# Recognition of a WSC domain-containing protein by a nanobody

The target is a WSC domain-containing protein from Hermanssonia centrifuga, possibly a single domain of it: MYHFTEYGIGVDCDGPETTLPPVEDPVYDLPEGWRIAMPCAVDVPERVLSDVIVSYLPSTADPYHCLSSCQSQGYHFAGLEYADECYCGTGYSGGVAPAAANVSDCSMRCAGDYIYICGGSWRMQIYTNA

The starting binder is a nanobody of 121 residues: QVQLVESGGGLVQAGGSLRLSCAASGFTLSNYIVYWYRQAPGKEREWVAAIRRGDGDTRYADSVKGRFTISRDNAKNTVYLQMNSLKPEDTAVYYCNVLPILGSPLTPDYWGQGTQVTVSA

Predicted complex (target, then binder):
Amino acid sequence: MYHFTEYGIGVDCDGPETTLPPVEDPVYDLPEGWRIAMPCAVDVPERVLSDVIVSYLPSTADPYHCLSSCQSQGYHFAGLEYADECYCGTGYSGGVAPAAANVSDCSMRCAGDYIYICGGSWRMQIYTNA
Amino acid sequence: QVQLVESGGGLVQAGGSLRLSCAASGFTLSNYIVYWYRQAPGKEREWVAAIRRGDGDTRYADSVKGRFTISRDNAKNTVYLQMNSLKPEDTAVYYCNVLPILGSPLTPDYWGQGTQVTVSA
Repeated sequence: MYHFTEYGIGVDCDGPETTLPPVEDPVYDLPEGWRIAMPCAVDVPERVLSDVIVSYLPSTADPYHCLSSCQSQGYHFAGLEYADECYCGTGYSGGVAPAAANVSDCSMRCAGDYIYICGGSWRMQIYTNA
Repeated sequence: QVQLVESGGGLVQAGGSLRLSCAASGFTLSNYIVYWYRQAPGKEREWVAAIRRGDGDTRYADSVKGRFTISRDNAKNTVYLQMNSLKPEDTAVYYCNVLPILGSPLTPDYWGQGTQVTVSA
């Protein structure tokens, strides 16, 4: 049986663990109608999503749970940042998409599912169903 | 009453240091991303520093990097801004605030009284 939360997290192998499971594309594990809007956006202190709220999901953060939470609250934009931060918003701040960052900047594994990436420090993965 | 209270400001000569405090009452500050802002006379309020919840990541405006340090003392429900190598351009009223979360006891437009920092040449 394949168990995502135990994969490479605890040191339990015969030597130093230098590899993590491959990162997977969440596209087939999103709520219906949602898609990636920006794989890695530069976030700023004013935030790149408008009317934004944050939820901290220290045991469940992943694209599915974050997007489902935002959808249930009536939001059409969602962002994952810093492994466990889920942002919900109404669009891009100022009506313009933020600057794209290198995809490698979004390297923090999701707190709720280690096979997915949930942004980075001031780096947001943005999804939308608009 | 739910509030954030800024303190520790004062008059200091250029090159000096001050430590500002942001004390929360009525809610637990460690659950929030905390920001410092400042506002000079006739200017818009500008962001200075941020600290993520817990003992998390920090970030600074370019104008203060290497001189200012944000930190948190969760036991005292307080966030600090250590300001070193102060310049006249740092003269402003300093405010702290938090990033809203669902069910936040503070409204998005909340601001405390702030604390005045004056840096003389």

Residues are numbered sequentially along each chain, not by an antibody scheme. All structures and changes in binding described here are computed, and none has been measured in a laboratory.

## The site

The target offers a strand running from Ile53 to Tyr56, a loop containing Pro45 and Arg47, an acidic stretch from Glu81 to Glu85, and a loop bearing Ser121 and Trp122.

In the starting model, the binder's CDR3 residues Leu99 and Ile101 rest on the strand, while its Tyr35 and framework Trp47 meet the target's Pro45. In CDR2, Arg52 forms salt bridges with the target's Glu81 and Glu85, and Arg53 forms one with Asp84. The binder's Ala50 and Arg59 lie against the target's Trp122. Each round modifies the baseline, the best design up to that point.

## CDR3 and the strand around Val54

Round 1 introduces Ile101Lys, and the variant underperforms in silico by a wide margin. The binder's isoleucine lies against the target's Val54 and Tyr56, whereas the lysine variant cannot be placed reliably on the target. A charged amino group is costly to remove from water, and these two neighbours offer no opposite charge in return, which may explain the loss.

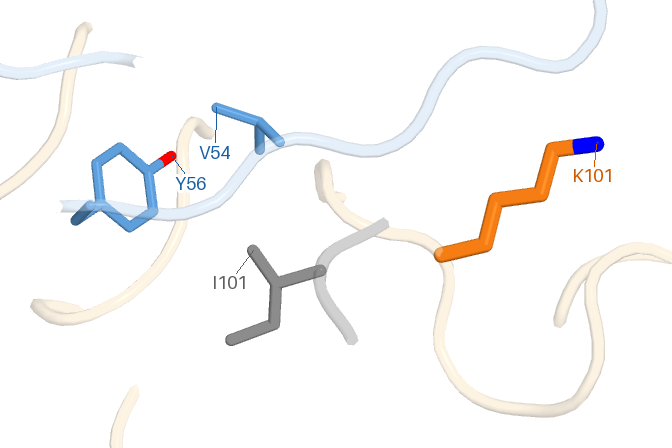
Ile101Lys laid onto the baseline pose near target Val54 and Tyr56, with the old side chain gray, the new one orange and target residues blue. Only one of the repeated predictions is pictured each time, with dashes for its possible hydrogen bonds; the text follows the consensus of the predictions, so the two can differ.

With Leu99Phe in round 2, predicted affinity is higher. Leucine at this CDR3 position touches the target's Arg47, Val54 and Tyr87. Phenylalanine keeps these partners and also reaches Val52, suggesting that the larger side chain covers the mostly nonpolar patch more fully. Phe99 enters the baseline.

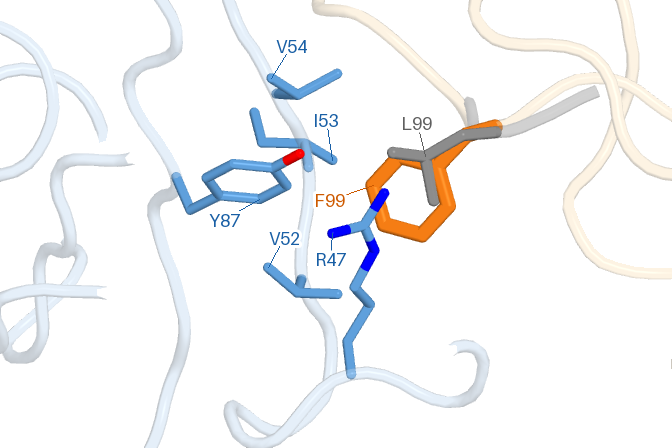
Leu99Phe among target Arg47, Val52, Ile53, Val54 and Tyr87.

Round 3 applies Ile101Lys to the new baseline, and it ranks far worse. Here the isoleucine contacts only the target's Val54, yet replacing it again leaves the binding pose uncertain. The added packing at position 99 apparently does not compensate for a charge beside this valine.

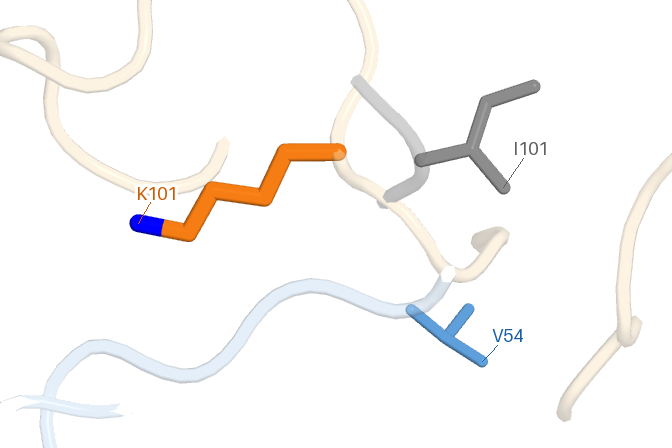
Ile101Lys laid onto the baseline pose beside target Val54.

## The Trp122 patch and neighbouring surfaces

Round 4 pairs two CDR2 substitutions, Ala50Ile/Arg59Ser, which together outperform the baseline in silico. Alanine touches only the target's Trp122, while isoleucine spans both Trp122 and Pro45, two rings well suited to a branched hydrocarbon. At position 59, serine gives up arginine's hydrogen bond to the backbone of target Asp43, but stays against Trp122 and makes a hydrogen bond to it.

Elsewhere, the binder's Trp47 and Asp57 gain hydrogen bonds to the target's Glu46 and Tyr82, respectively. This round alone cannot apportion the credit, and both substitutions are carried forward.

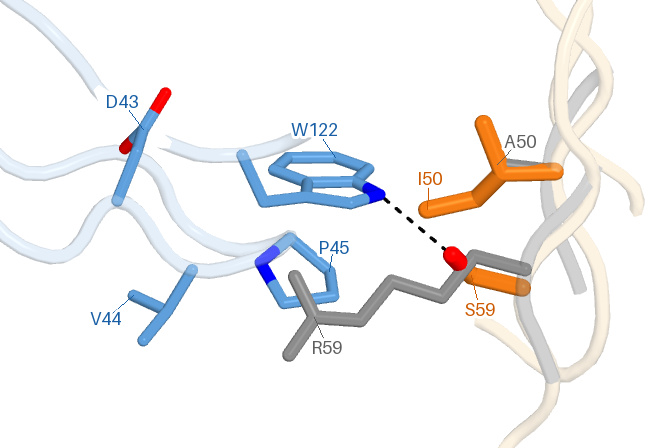
Ala50Ile/Arg59Ser near target Asp43, Val44, Pro45 and Trp122.

Ile101Lys returns in round 5 and ranks worse than the baseline. This time the complex can be modelled, but the lysine finds no consistent partner, whereas isoleucine contacts the target's Val54 and Tyr56. The binder's Pro100 comes to rest on Val54. Meanwhile, its Ile33 loses both packing and a backbone hydrogen bond with Tyr56, and its Tyr35 loses a hydrogen bond to target Arg47. The disturbance thus appears to spread from CDR3 into CDR1.

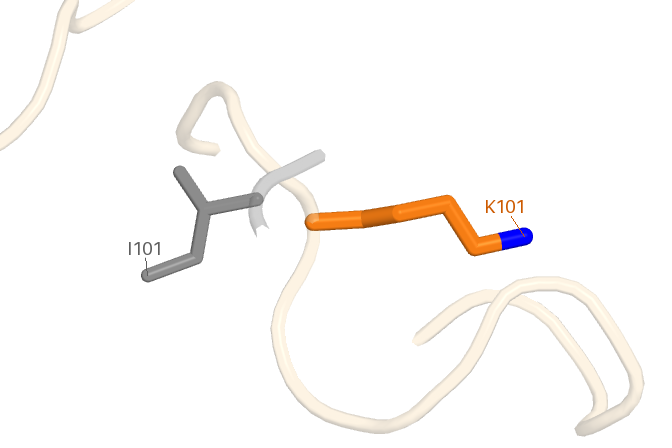
Ile101Lys with the earlier binder laid onto the new pose, and no target residue close enough to be drawn.

For Arg52Leu/Ser59Tyr in round 6, predicted affinity is much lower. No dependable model of the complex emerges. In the baseline, the binder's Arg52 pairs with target Glu81 and Glu85 and leans on Tyr82, although it also sits near the like charge of Arg47. Leucine cannot form those salt bridges, and tyrosine puts a bulky ring where serine meets the target's Trp122. Either change could contribute to the decline.

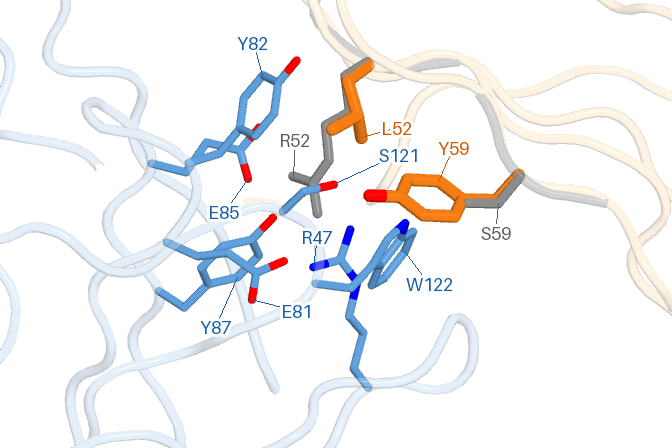
Arg52Leu/Ser59Tyr laid onto the baseline pose, with target Arg47, Glu81, Tyr82, Glu85 and Trp122 among the residues drawn.

Round 7 tests Phe99Met in CDR3, and the ranking is essentially unchanged. Methionine preserves contact with the target's Arg47, Val52, Val54 and Tyr87, missing only Ile53, which phenylalanine also touches in this baseline. Both side chains reach Val52, as the original leucine does not, so nonpolar reach may matter more here than aromaticity. The baseline keeps Phe99.

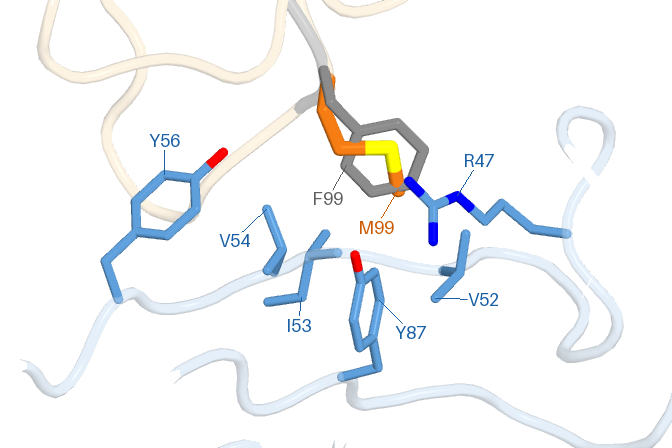
Phe99Met among target Arg47, Val52, Ile53, Val54, Tyr56 and Tyr87.

In round 8, Ser59Gly underperforms heavily in silico. Serine's packing and hydrogen bond with the target's Trp122 disappear, and glycine makes no lasting contact in their place. The binder's Ile50 also parts from target Pro45. A side chain at position 59 seems to help seat this part of CDR2, though glycine's greater backbone freedom may play a part as well.

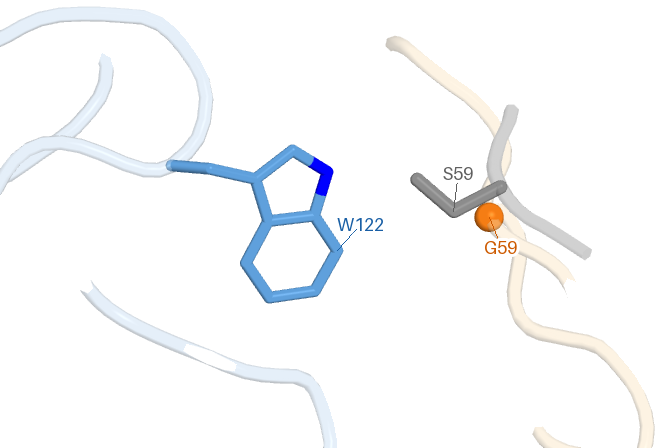
Ser59Gly beside target Trp122.

## CDR1 and CDR3 along the strand

Round 9 makes the CDR1 substitution Asn31Arg, which ranks far worse. Asparagine and arginine alike only graze the target's Tyr56, so the local contacts do not explain the result. The binder's Ser59 does lose its packing against target Trp122, but the link to position 31 is unclear.

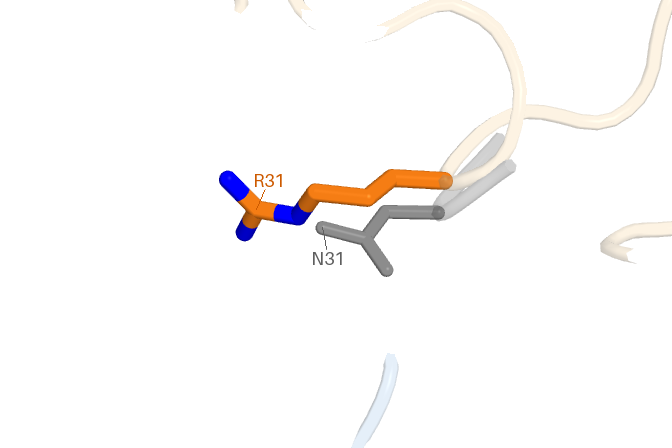
Asn31Arg, with no target residue close enough to be drawn.

Predicted affinity is far lower with Pro100Phe in round 10. In the baseline, this CDR3 proline makes a backbone-to-backbone hydrogen bond with the target's Val54, and the variant has no well-defined pose. Phenylalanine has the backbone atoms for such a bond, but lacks proline's restraint on the chain and is much bulkier. It may therefore alter the loop shape that presents the backbone to the strand.

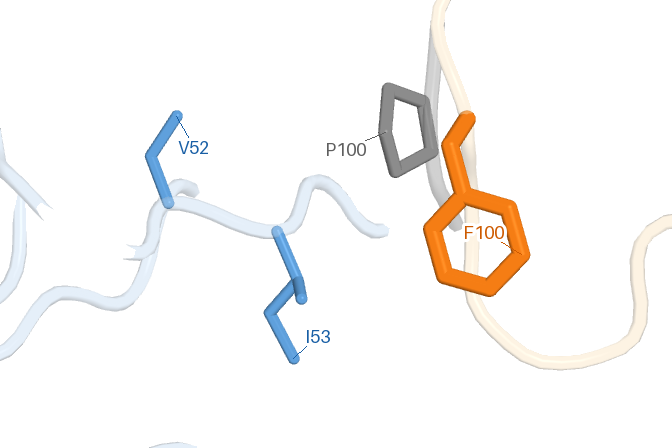
Pro100Phe near target Val52 and Ile53.

## CDR2 from Trp122 to the acidic stretch

Round 11 restores the original residue through Ser59Arg, and the variant outperforms the baseline in silico. Serine's hydrogen bond to the target's Trp122 is lost, as is one between binder Asp57 and target Tyr82. In exchange, the long arginine side chain lies against both Pro45 and Trp122. The predicted order at position 59, arginine over serine over glycine, is consistent with a benefit from covering this patch.

Arg59 joins the baseline, which now differs from the round 2 design only by Ala50Ile. That comparison isolates the isoleucine as a predicted gain and suggests that round 4 improves despite its serine.

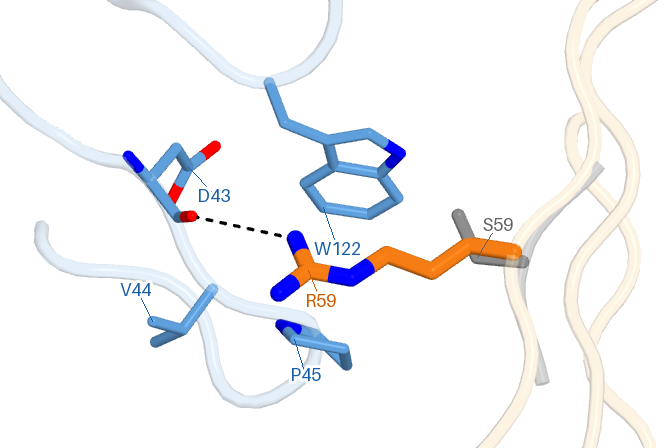
Ser59Arg near target Asp43, Val44, Pro45 and Trp122.

The pair Arg52Ser/Gly56Arg, in round 12, ranks far worse. The variant yields no trustworthy pose. Serine at position 52 is uncharged and too short to reproduce the salt bridges to the target's Glu81 and Glu85. The new arginine replaces a binder glycine that only brushes target Tyr82, and although it preserves the net charge of CDR2, it does not rescue the design. Its own effect cannot be separated from that of the serine.

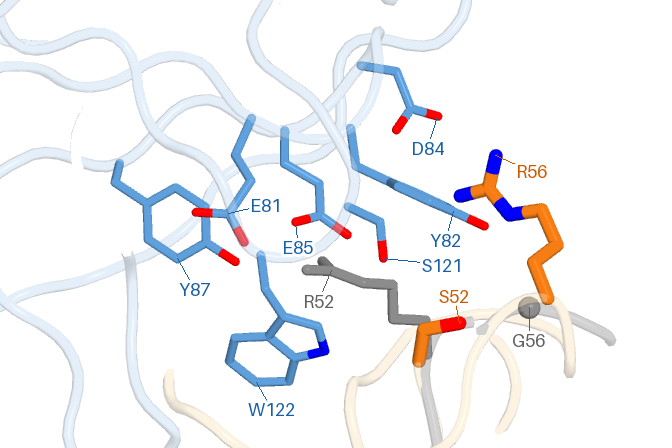
Arg52Ser/Gly56Arg with target Glu81, Tyr82, Asp84 and Glu85 among the residues drawn.

Round 13 tests Arg52Val alone, and predicted affinity is much lower. Again the binder cannot be positioned with confidence. Valine removes any repulsion from the target's Arg47, but also the salt bridges to Glu81 and Glu85 and probably the packing on Tyr82. This single substitution shows that losing the arginine can be enough for a steep predicted decline, and points to a likely shared cause in rounds 6 and 12.

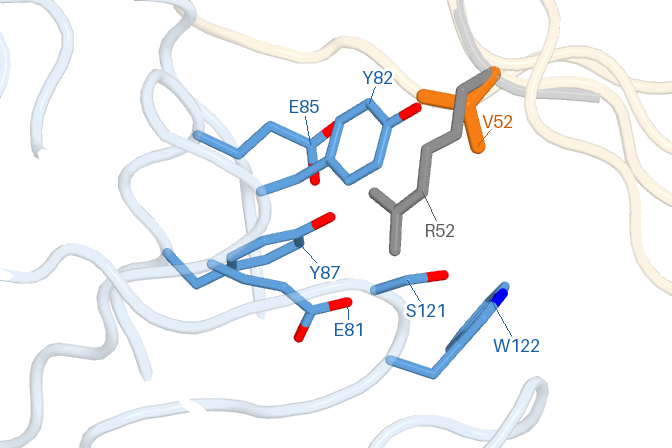
Arg52Val laid onto the baseline pose, with target Glu81, Tyr82, Glu85 and Tyr87 among the residues drawn.

## The surfaces at Tyr56 and Tyr82

Round 14 combines CDR1 and CDR3 changes in Tyr32Thr/Ile101Tyr, and the design ranks better. Position 32 only skims the target's Tyr56 with either residue. Tyr101 retains isoleucine's contacts with target Val54 and Tyr56, offering a broad, uncharged ring that plausibly suits them where lysine does not.

The binder's Leu102 gains a backbone-to-backbone hydrogen bond with Val54, while its Phe99 loses contact with target Ile53. Closer pairing of CDR3 with the strand may account for the gain, but neither substitution is tested alone. Both pass into the baseline.

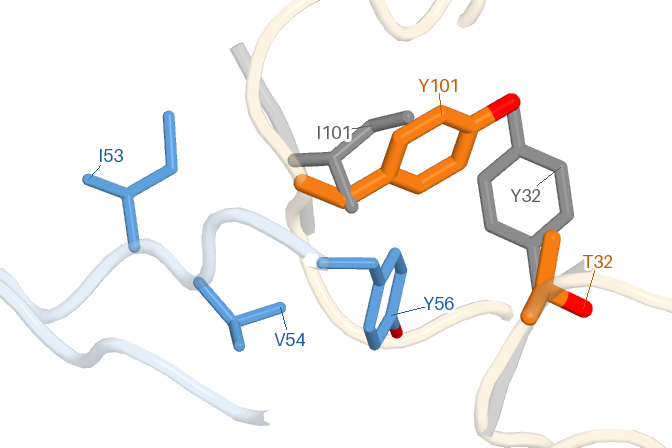
Tyr32Thr/Ile101Tyr near target Ile53, Val54 and Tyr56.

In round 15, Asp57Met underperforms sharply in silico. In this baseline the CDR2 aspartate makes hydrogen bonds to the target's Tyr82 and Ser121, and also holds Tyr82 through packing and a backbone hydrogen bond. With methionine, no convincing pose is found. Its thioether is a poor stand-in for a carboxylate as an acceptor, so the loss of these polar links is a likely cause.

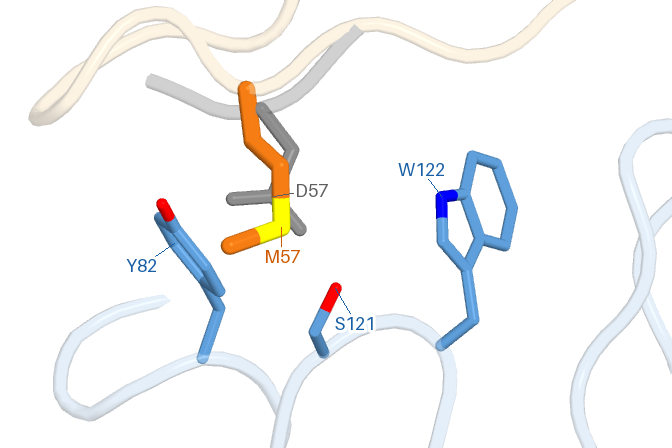
Asp57Met laid onto the baseline pose beside target Tyr82, Ser121 and Trp122.

## The assembled interface

The best design overall comes from round 14 and carries Tyr32Thr/Ala50Ile/Leu99Phe/Ile101Tyr. It ranks far better in silico than the starting nanobody, and its interface is predicted with confidence.

Its sequence is: QVQLVESGGGLVQAGGSLRLSCAASGFTLSNTIVYWYRQAPGKEREWVAIIRRGDGDTRYADSVKGRFTISRDNAKNTVYLQMNSLKPEDTAVYYCNVFPYLGSPLTPDYWGQGTQVTVSA

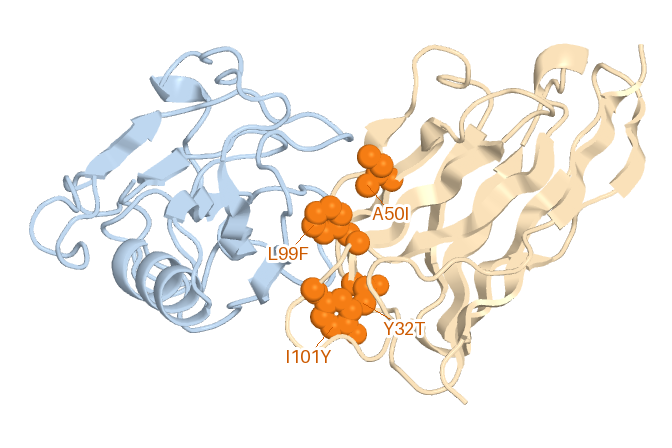
The whole final complex, with the target pale blue, the binder pale orange and the side chains that differ from the start as orange spheres.

Along the target's Val54 strand, the predictions favor a large nonpolar residue at binder position 99, either phenylalanine or methionine, and an uncharged packing residue at 101, isoleucine or, alongside Thr32, tyrosine. They also favor keeping Pro100, whose backbone pairs with Val54 as that of Leu102 does. Over the target's Pro45 and Trp122, they favor isoleucine at 50 and the long side chain of arginine at 59.

The polar side of the site calls for binder Arg52 against target Glu81 and Glu85, and binder Asp57 against target Tyr82 and Ser121. The binder's Ile33, Tyr35, Trp47 and Arg53 also contribute contacts, though none is varied here. The predictions argue against replacing Arg52 with a neutral residue, and against lysine at 101, phenylalanine at 100, glycine at 59, methionine at 57 and, for reasons the contacts leave open, arginine at 31.